# Editing a nanobody against a putative transcriptional regulator

The surface this nanobody covers is a helical patch where aromatic and aliphatic side chains lie beside acidic ones. It belongs to a putative transcriptional regulator from Enterobacteriaceae.

Target sequence: MYLDTSNVQSLKEKLLLCAVNEFAEYGYEGARVDNIVKAAGCSKQTVYHHFGNKENLFIEVLEYTWNDIRQKEKALDFSDLPPQKAIEKIIDFTWDYYIANPWFLKIVHSENQSKGVHYAKSQVS

Starting nanobody: QLQLVESGGGLVQAGGSMRLSCAASRNIDDFKWGWHRQAPGKQRELVAKIWGDDIVYADSVKGRFTISRDNTKNTVYLQMNSLKVEDTAVYYCAAIDFSQHLLYWGQGTQVTVSS

Nothing here rests on measurement; every structure and outcome is computed. Numbering runs sequentially along each chain, not by an antibody scheme. Each candidate edits the working design, the best nanobody so far, and is compared with it.

## W51→F/H101→D

Binder W51, in CDR2, rests against target I87, E88 and I91. Binder H101, in CDR3, touches target W66 and V108 and hydrogen-bonds to target Y98. Is W51→F/H101→D predicted to strengthen or weaken binding?

Prediction: It should weaken it, and is dropped. No reliable pose emerges. A smaller ring or a charge among nonpolar groups could be responsible.

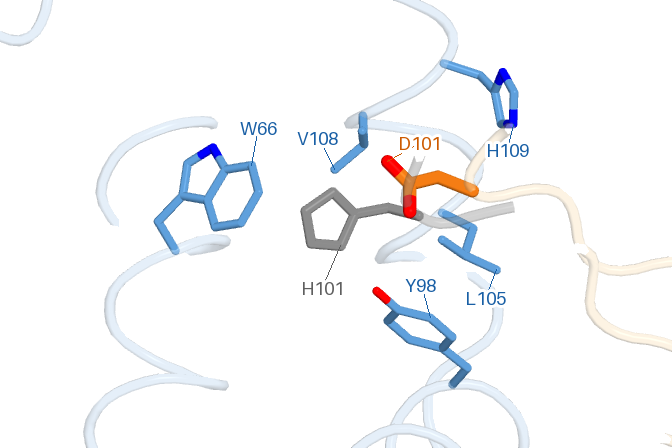
H101→D is shown with the old side chain gray, the new one orange, and target W66, Y98 and V108 among the blue residues. Here and below, any dashes link polar atoms that lie close in one sampled model; some don't hold up in repeat predictions, and the text doesn't count them.

## D54→I

Binder D54, in CDR2, touches target E88, close to both its negative charge and that of target D92. Would D54→I be preferred over the working design?

Prediction: Yes, it is expected to bind better, and is kept. I54 still touches target E88, probably with the repulsion relieved. Binder Q100 and H101 gain hydrogen bonds to target H109 and N112, respectively, although binder K32 loses its salt bridge to target D92.

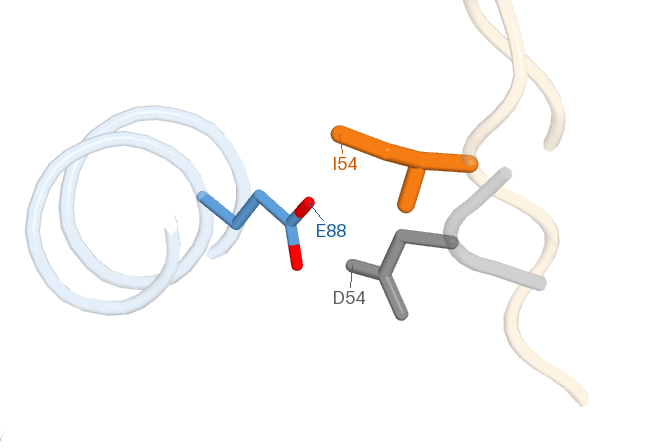
D54→I is shown beside target E88.

## F98→Y/L102→A

In CDR3, binder F98 lies against target T94 and Y98, and binder L102 against target H109. Should I prioritize F98→Y/L102→A when choosing binders to make?

Prediction: No, computed binding falls. The pose is uncertain, but burying a hydroxyl or losing leucine's packing might be costly.

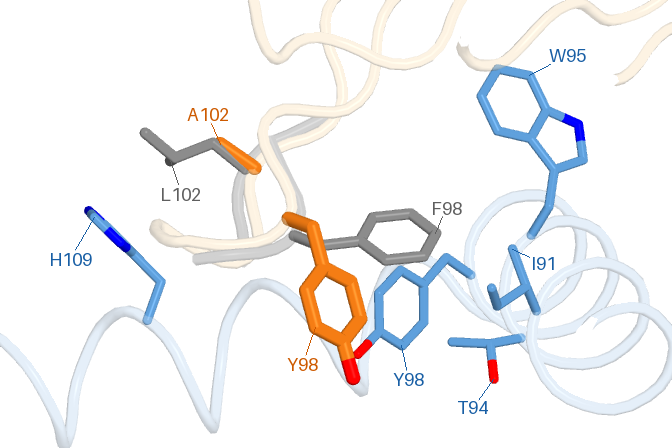
F98→Y/L102→A is overlaid on the earlier pose near target T94, Y98 and H109.

## I54→V/Q100→T

Binder I54 touches target E88, while Q100 in CDR3 makes a backbone hydrogen bond to target H109. Is binding stronger or weaker with I54→V/Q100→T?

Prediction: Much weaker in the model, with no dependable pose. Valine shortens a contacting side chain, and branched threonine may strain the loop; their effects cannot be separated.

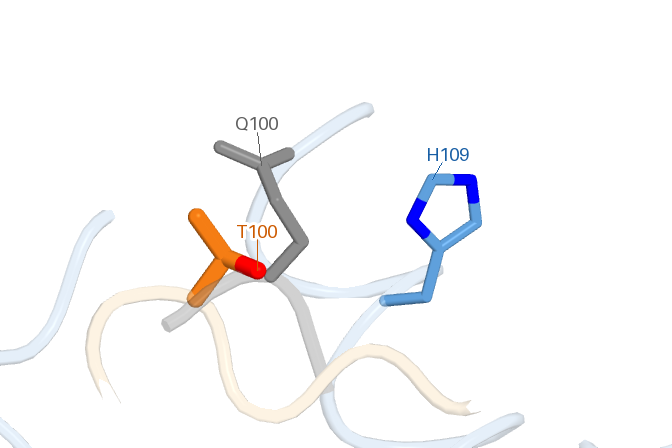
Q100→T is shown beside target H109.

## W33→I/K49→N

Binder W33, in CDR1, only grazes target W95. Binder K49, in CDR2, lies against that ring and forms salt bridges with target D92 and D96. Is W33→I/K49→N predicted to strengthen or weaken binding?

Prediction: It should weaken it greatly. The nanobody cannot be placed reliably. Losing the salt bridges is a plausible cause, though the lysine edit is not tested alone.

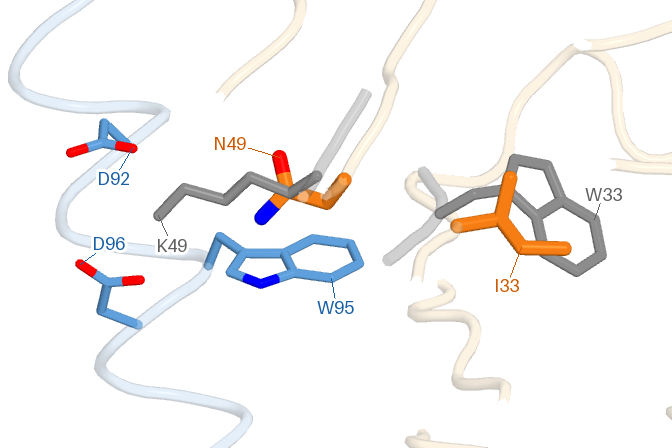
W33→I/K49→N is overlaid on the earlier pose near target D92, W95 and D96.

## G34→A

Binder G34, in CDR1, has only marginal contact with target W95. Would G34→A be preferred for engaging the target?

Prediction: No, the working design is expected to bind better. The variant's pose is unresolved. Perhaps a methyl group crowds this spot, or the backbone needs glycine's flexibility.

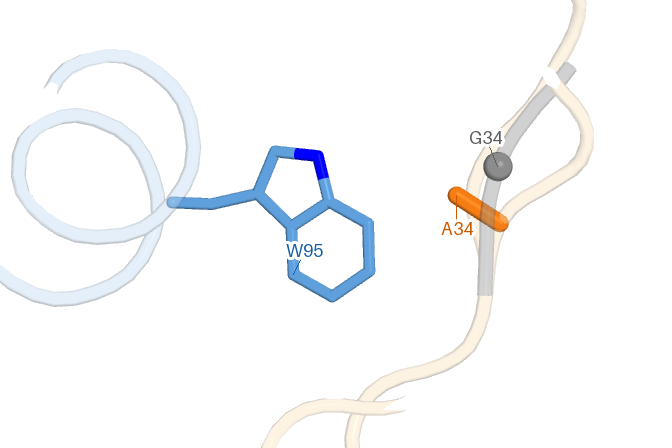
G34→A is shown beside target W95.

## V56→T/H101→Y

Binder V56, in CDR2, scarcely reaches target D92. Binder H101 now touches target L105 and V108 and hydrogen-bonds to target N112. Should I prioritize V56→T/H101→Y?

Prediction: Yes, computed binding rises sharply, and both edits are kept. T56 hydrogen-bonds to target D92, while Y101 spreads across target W66, L105, V108 and H109. A hydroxyl suits the carboxylate and a larger ring suits the mostly nonpolar patch, so either or both may contribute.

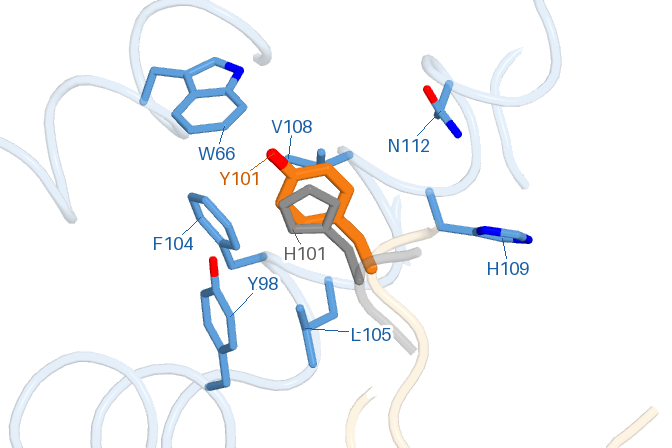
H101→Y is shown among target W66, L105, V108, H109 and N112.

## L102→F

Binder L102 leans on target H109. Which word fits binding after L102→F: stronger or weaker?

Prediction: Weaker, as modelled, so leucine stays. F102 still meets target H109, and binder K32 gains packing and a hydrogen bond with target I91. These contacts do not explain the decline.

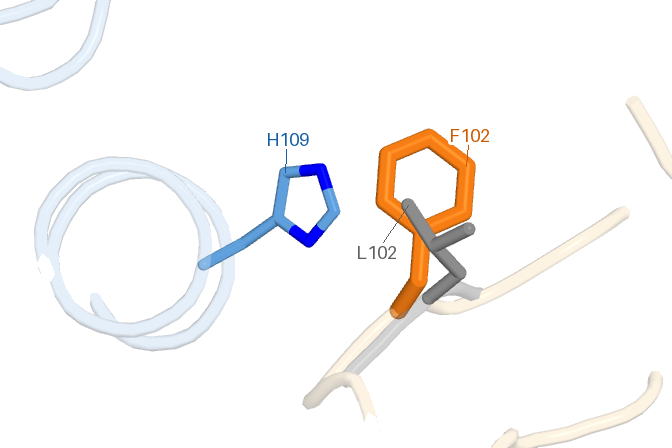
L102→F is shown beside target H109.

## W51→Y/Y101→N

Binder W51 now sits against target I91 and T94, and binder Y101 covers target W66, L105, V108 and H109. Is W51→Y/Y101→N predicted to strengthen or weaken binding?

Prediction: It should weaken it severely, and no trustworthy pose results. Both replacements are smaller and more polar, which probably sacrifices hydrophobic packing.

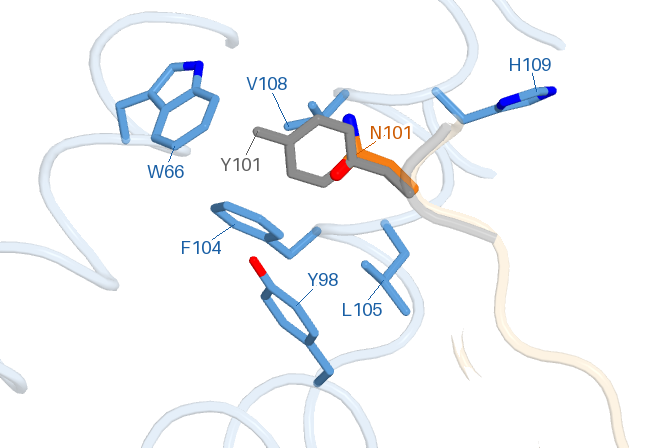
Y101→N is overlaid on the earlier pose near target W66, L105, V108 and H109.

## I96→K

Binder I96, in CDR3, nestles against target W95 and Y98. Would I96→K be preferred over the working design?

Prediction: No, the working design is expected to bind far better. The variant has no convincing pose, possibly because it would bury a charge between these rings.

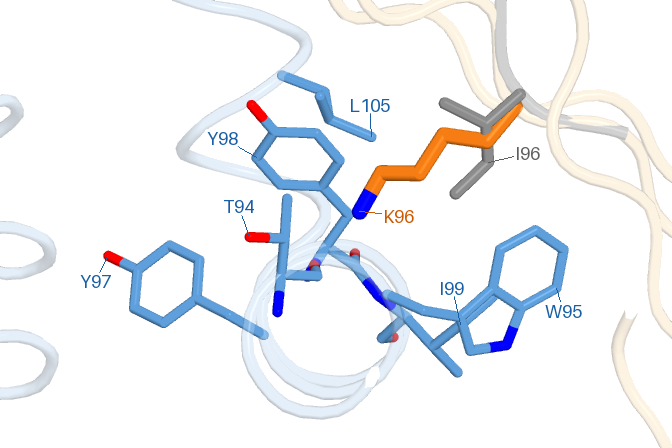
I96→K is overlaid on the earlier pose near target W95 and Y98.

## I96→Q

The same binder isoleucine, against target W95 and Y98, becomes uncharged glutamine. Should I prioritize I96→Q?

Prediction: No, computed binding falls steeply, again without a reliable pose. Charge alone cannot explain both results, so the position likely needs a nonpolar side chain or isoleucine's shape.

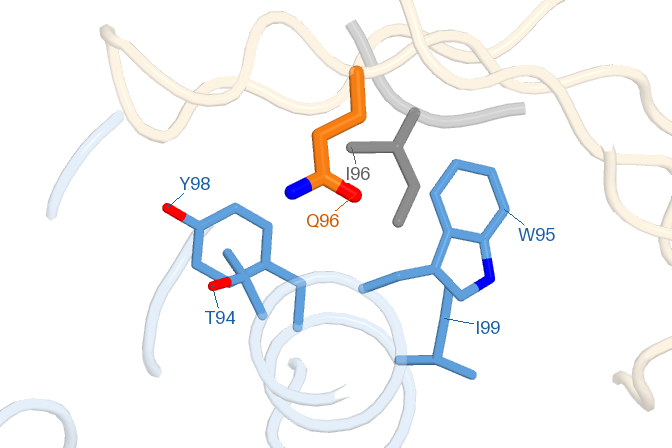
I96→Q is shown beside target W95 and Y98.

## F98→L

Binder F98 contacts target T94 and Y98. Is binding stronger or weaker with F98→L?

Prediction: Stronger in the model, and the edit is kept. Binder L98 retains only the contact with target Y98. Binder L46 and W51 now reach target W95, though binder K49 loses its salt bridge to target D96 and a hydrogen bond to target D92. The smaller side chain may let the interface settle differently.

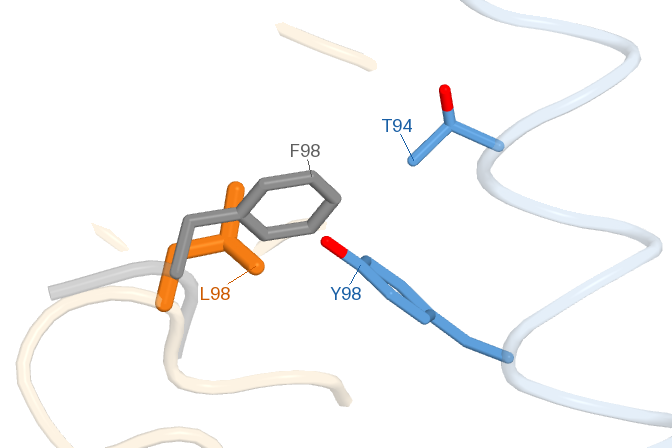
F98→L is shown beside target T94 and Y98.

## K32→M/W33→V

In CDR1, binder K32 rests on target W95, which binder W33 just brushes. Is K32→M/W33→V predicted to strengthen or weaken binding?

Prediction: It should strengthen it, and both edits carry forward. M32 touches target I91 and W95, while V33 remains peripheral. Binder Y101 adds target Y98 and F104, and binder W51 loses target T94 and W95. Methionine plausibly suits this nonpolar spot better than lysine, but neither edit is isolated.

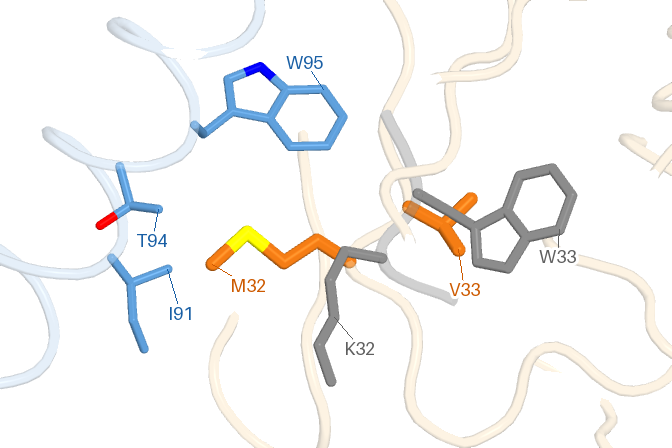
K32→M/W33→V is shown near target I91 and W95.

## Q100→S/L102→H

Binder Q100 and L102 both meet target H109, through a backbone hydrogen bond and packing, respectively. Would Q100→S/L102→H be preferred for engaging the target?

Prediction: No, the working design is expected to bind much better. Both interactions survive, leaving this large loss unexplained.

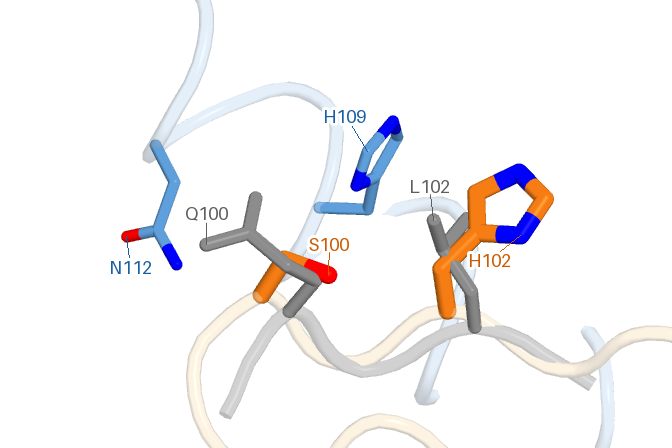
Q100→S/L102→H is shown near target H109 and N112.

## M32→F/Y101→A

Binder M32 touches target I91 and W95, while binder Y101 spans target W66, Y98, F104, L105, V108 and H109. Should I prioritize M32→F/Y101→A?

Prediction: No, computed binding falls. F32 keeps methionine's partners, but A101 reaches only target V108 and H109. Lost aromatic packing probably outweighs gains elsewhere, including the restored salt bridge from binder K49 to target D96, though F32 may share the blame.

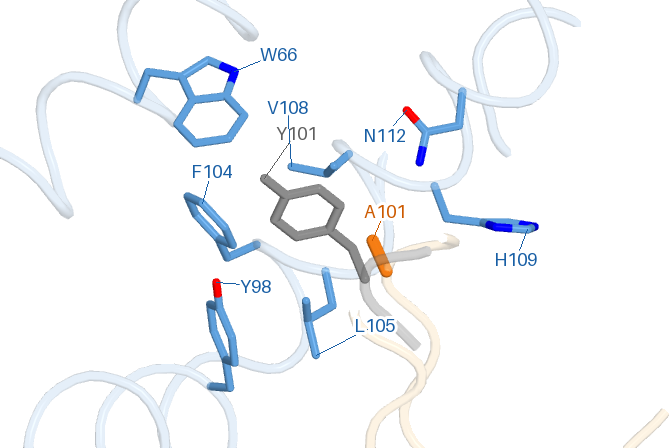
Y101→A is shown among target W66, Y98, F104, L105, V108 and H109.

## Q100→E

Binder Q100 has a backbone hydrogen bond to target H109. Which word fits binding after Q100→E: stronger or weaker?

Prediction: Neither; modelled binding is about equal, and glutamine stays. E100 keeps the bond, which presumably depends little on the side chain.

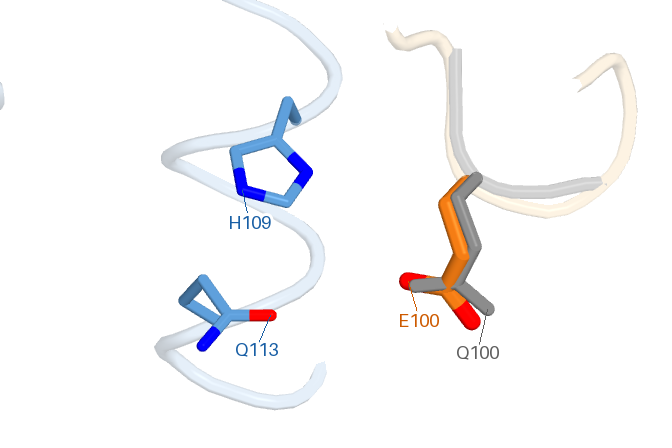
Q100→E is shown near target H109 and Q113.

## S99→E/Q100→S

In CDR3, binder S99 skims target N112, and binder Q100 hydrogen-bonds to target H109. Is S99→E/Q100→S predicted to strengthen or weaken binding?

Prediction: It should weaken it. E99 adds a backbone hydrogen bond to target N112 and S100 preserves the existing one, so the contacts offer no explanation. Both candidates containing S100 fare worse, but each carries another edit.

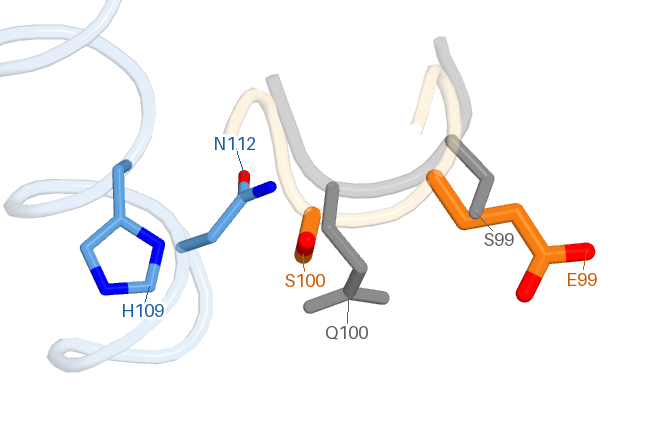
S99→E/Q100→S is shown near target H109 and N112.

## L102→D/L103→I

In CDR3, binder L102 touches target H109, and binder L103 bridges target I99 and L105. Would L102→D/L103→I be preferred over the working design?

Prediction: No, the working design is expected to bind better. D102 still meets target H109, but I103 loses target I99. That gap, or the cost of partly burying aspartate, may be responsible.

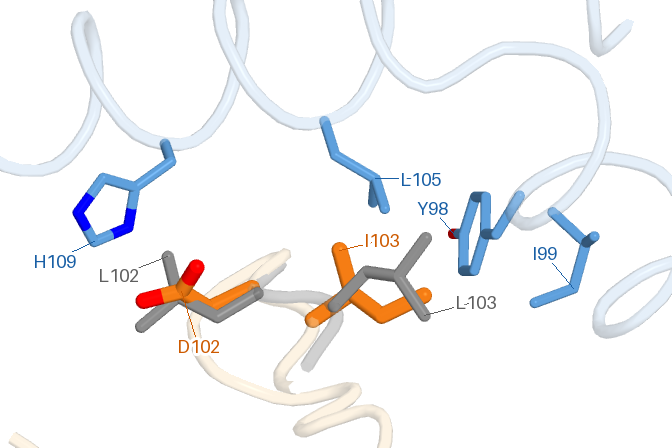
L102→D/L103→I is shown near target I99, L105 and H109.

## The resulting design

The best design overall carries K32→M/W33→V/D54→I/V56→T/F98→L/H101→Y. Its interface is modelled with confidence, and it is predicted to bind far better than the start.

Final nanobody: QLQLVESGGGLVQAGGSMRLSCAASRNIDDFMVGWHRQAPGKQRELVAKIWGDIITYADSVKGRFTISRDNTKNTVYLQMNSLKVEDTAVYYCAAIDLSQYLLYWGQGTQVTVSS

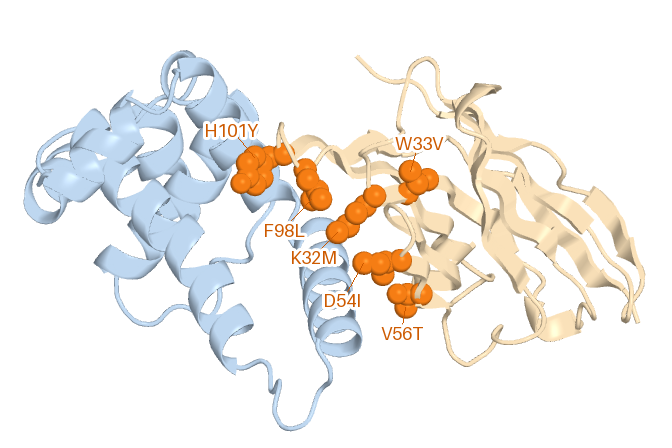
The whole complex is shown with the target pale blue, the binder pale orange and side chains that differ from the start as orange spheres.

## What does this target want from a binder?

The predictions favor nonpolar cover over target I91, W95, Y98 and I99. Binder M32, W51, I54, I96, L98 and L103 supply much of it, helped by framework H36, L46 and W105. They also favor a large aromatic at binder 101, where tyrosine reaches from target W66 to H109. Size alone is no guide, since leucine is preferred to phenylalanine at binder 98 and 102.

Along the acidic edge formed by target E88 and D92, the favored designs have an uncharged residue at binder 54, a salt-bridging lysine at 49 and a hydrogen-bond donor at 56. The evidence for binder 32, 49, 51, 56, 101 and 103 comes from paired edits and is less certain.

The predictions argue against aspartate at binder 54, polar or charged side chains at 96, and enlarging G34. They also suggest caution at binder 99, 100 and 102, where computed binding can fall even when the contacts persist.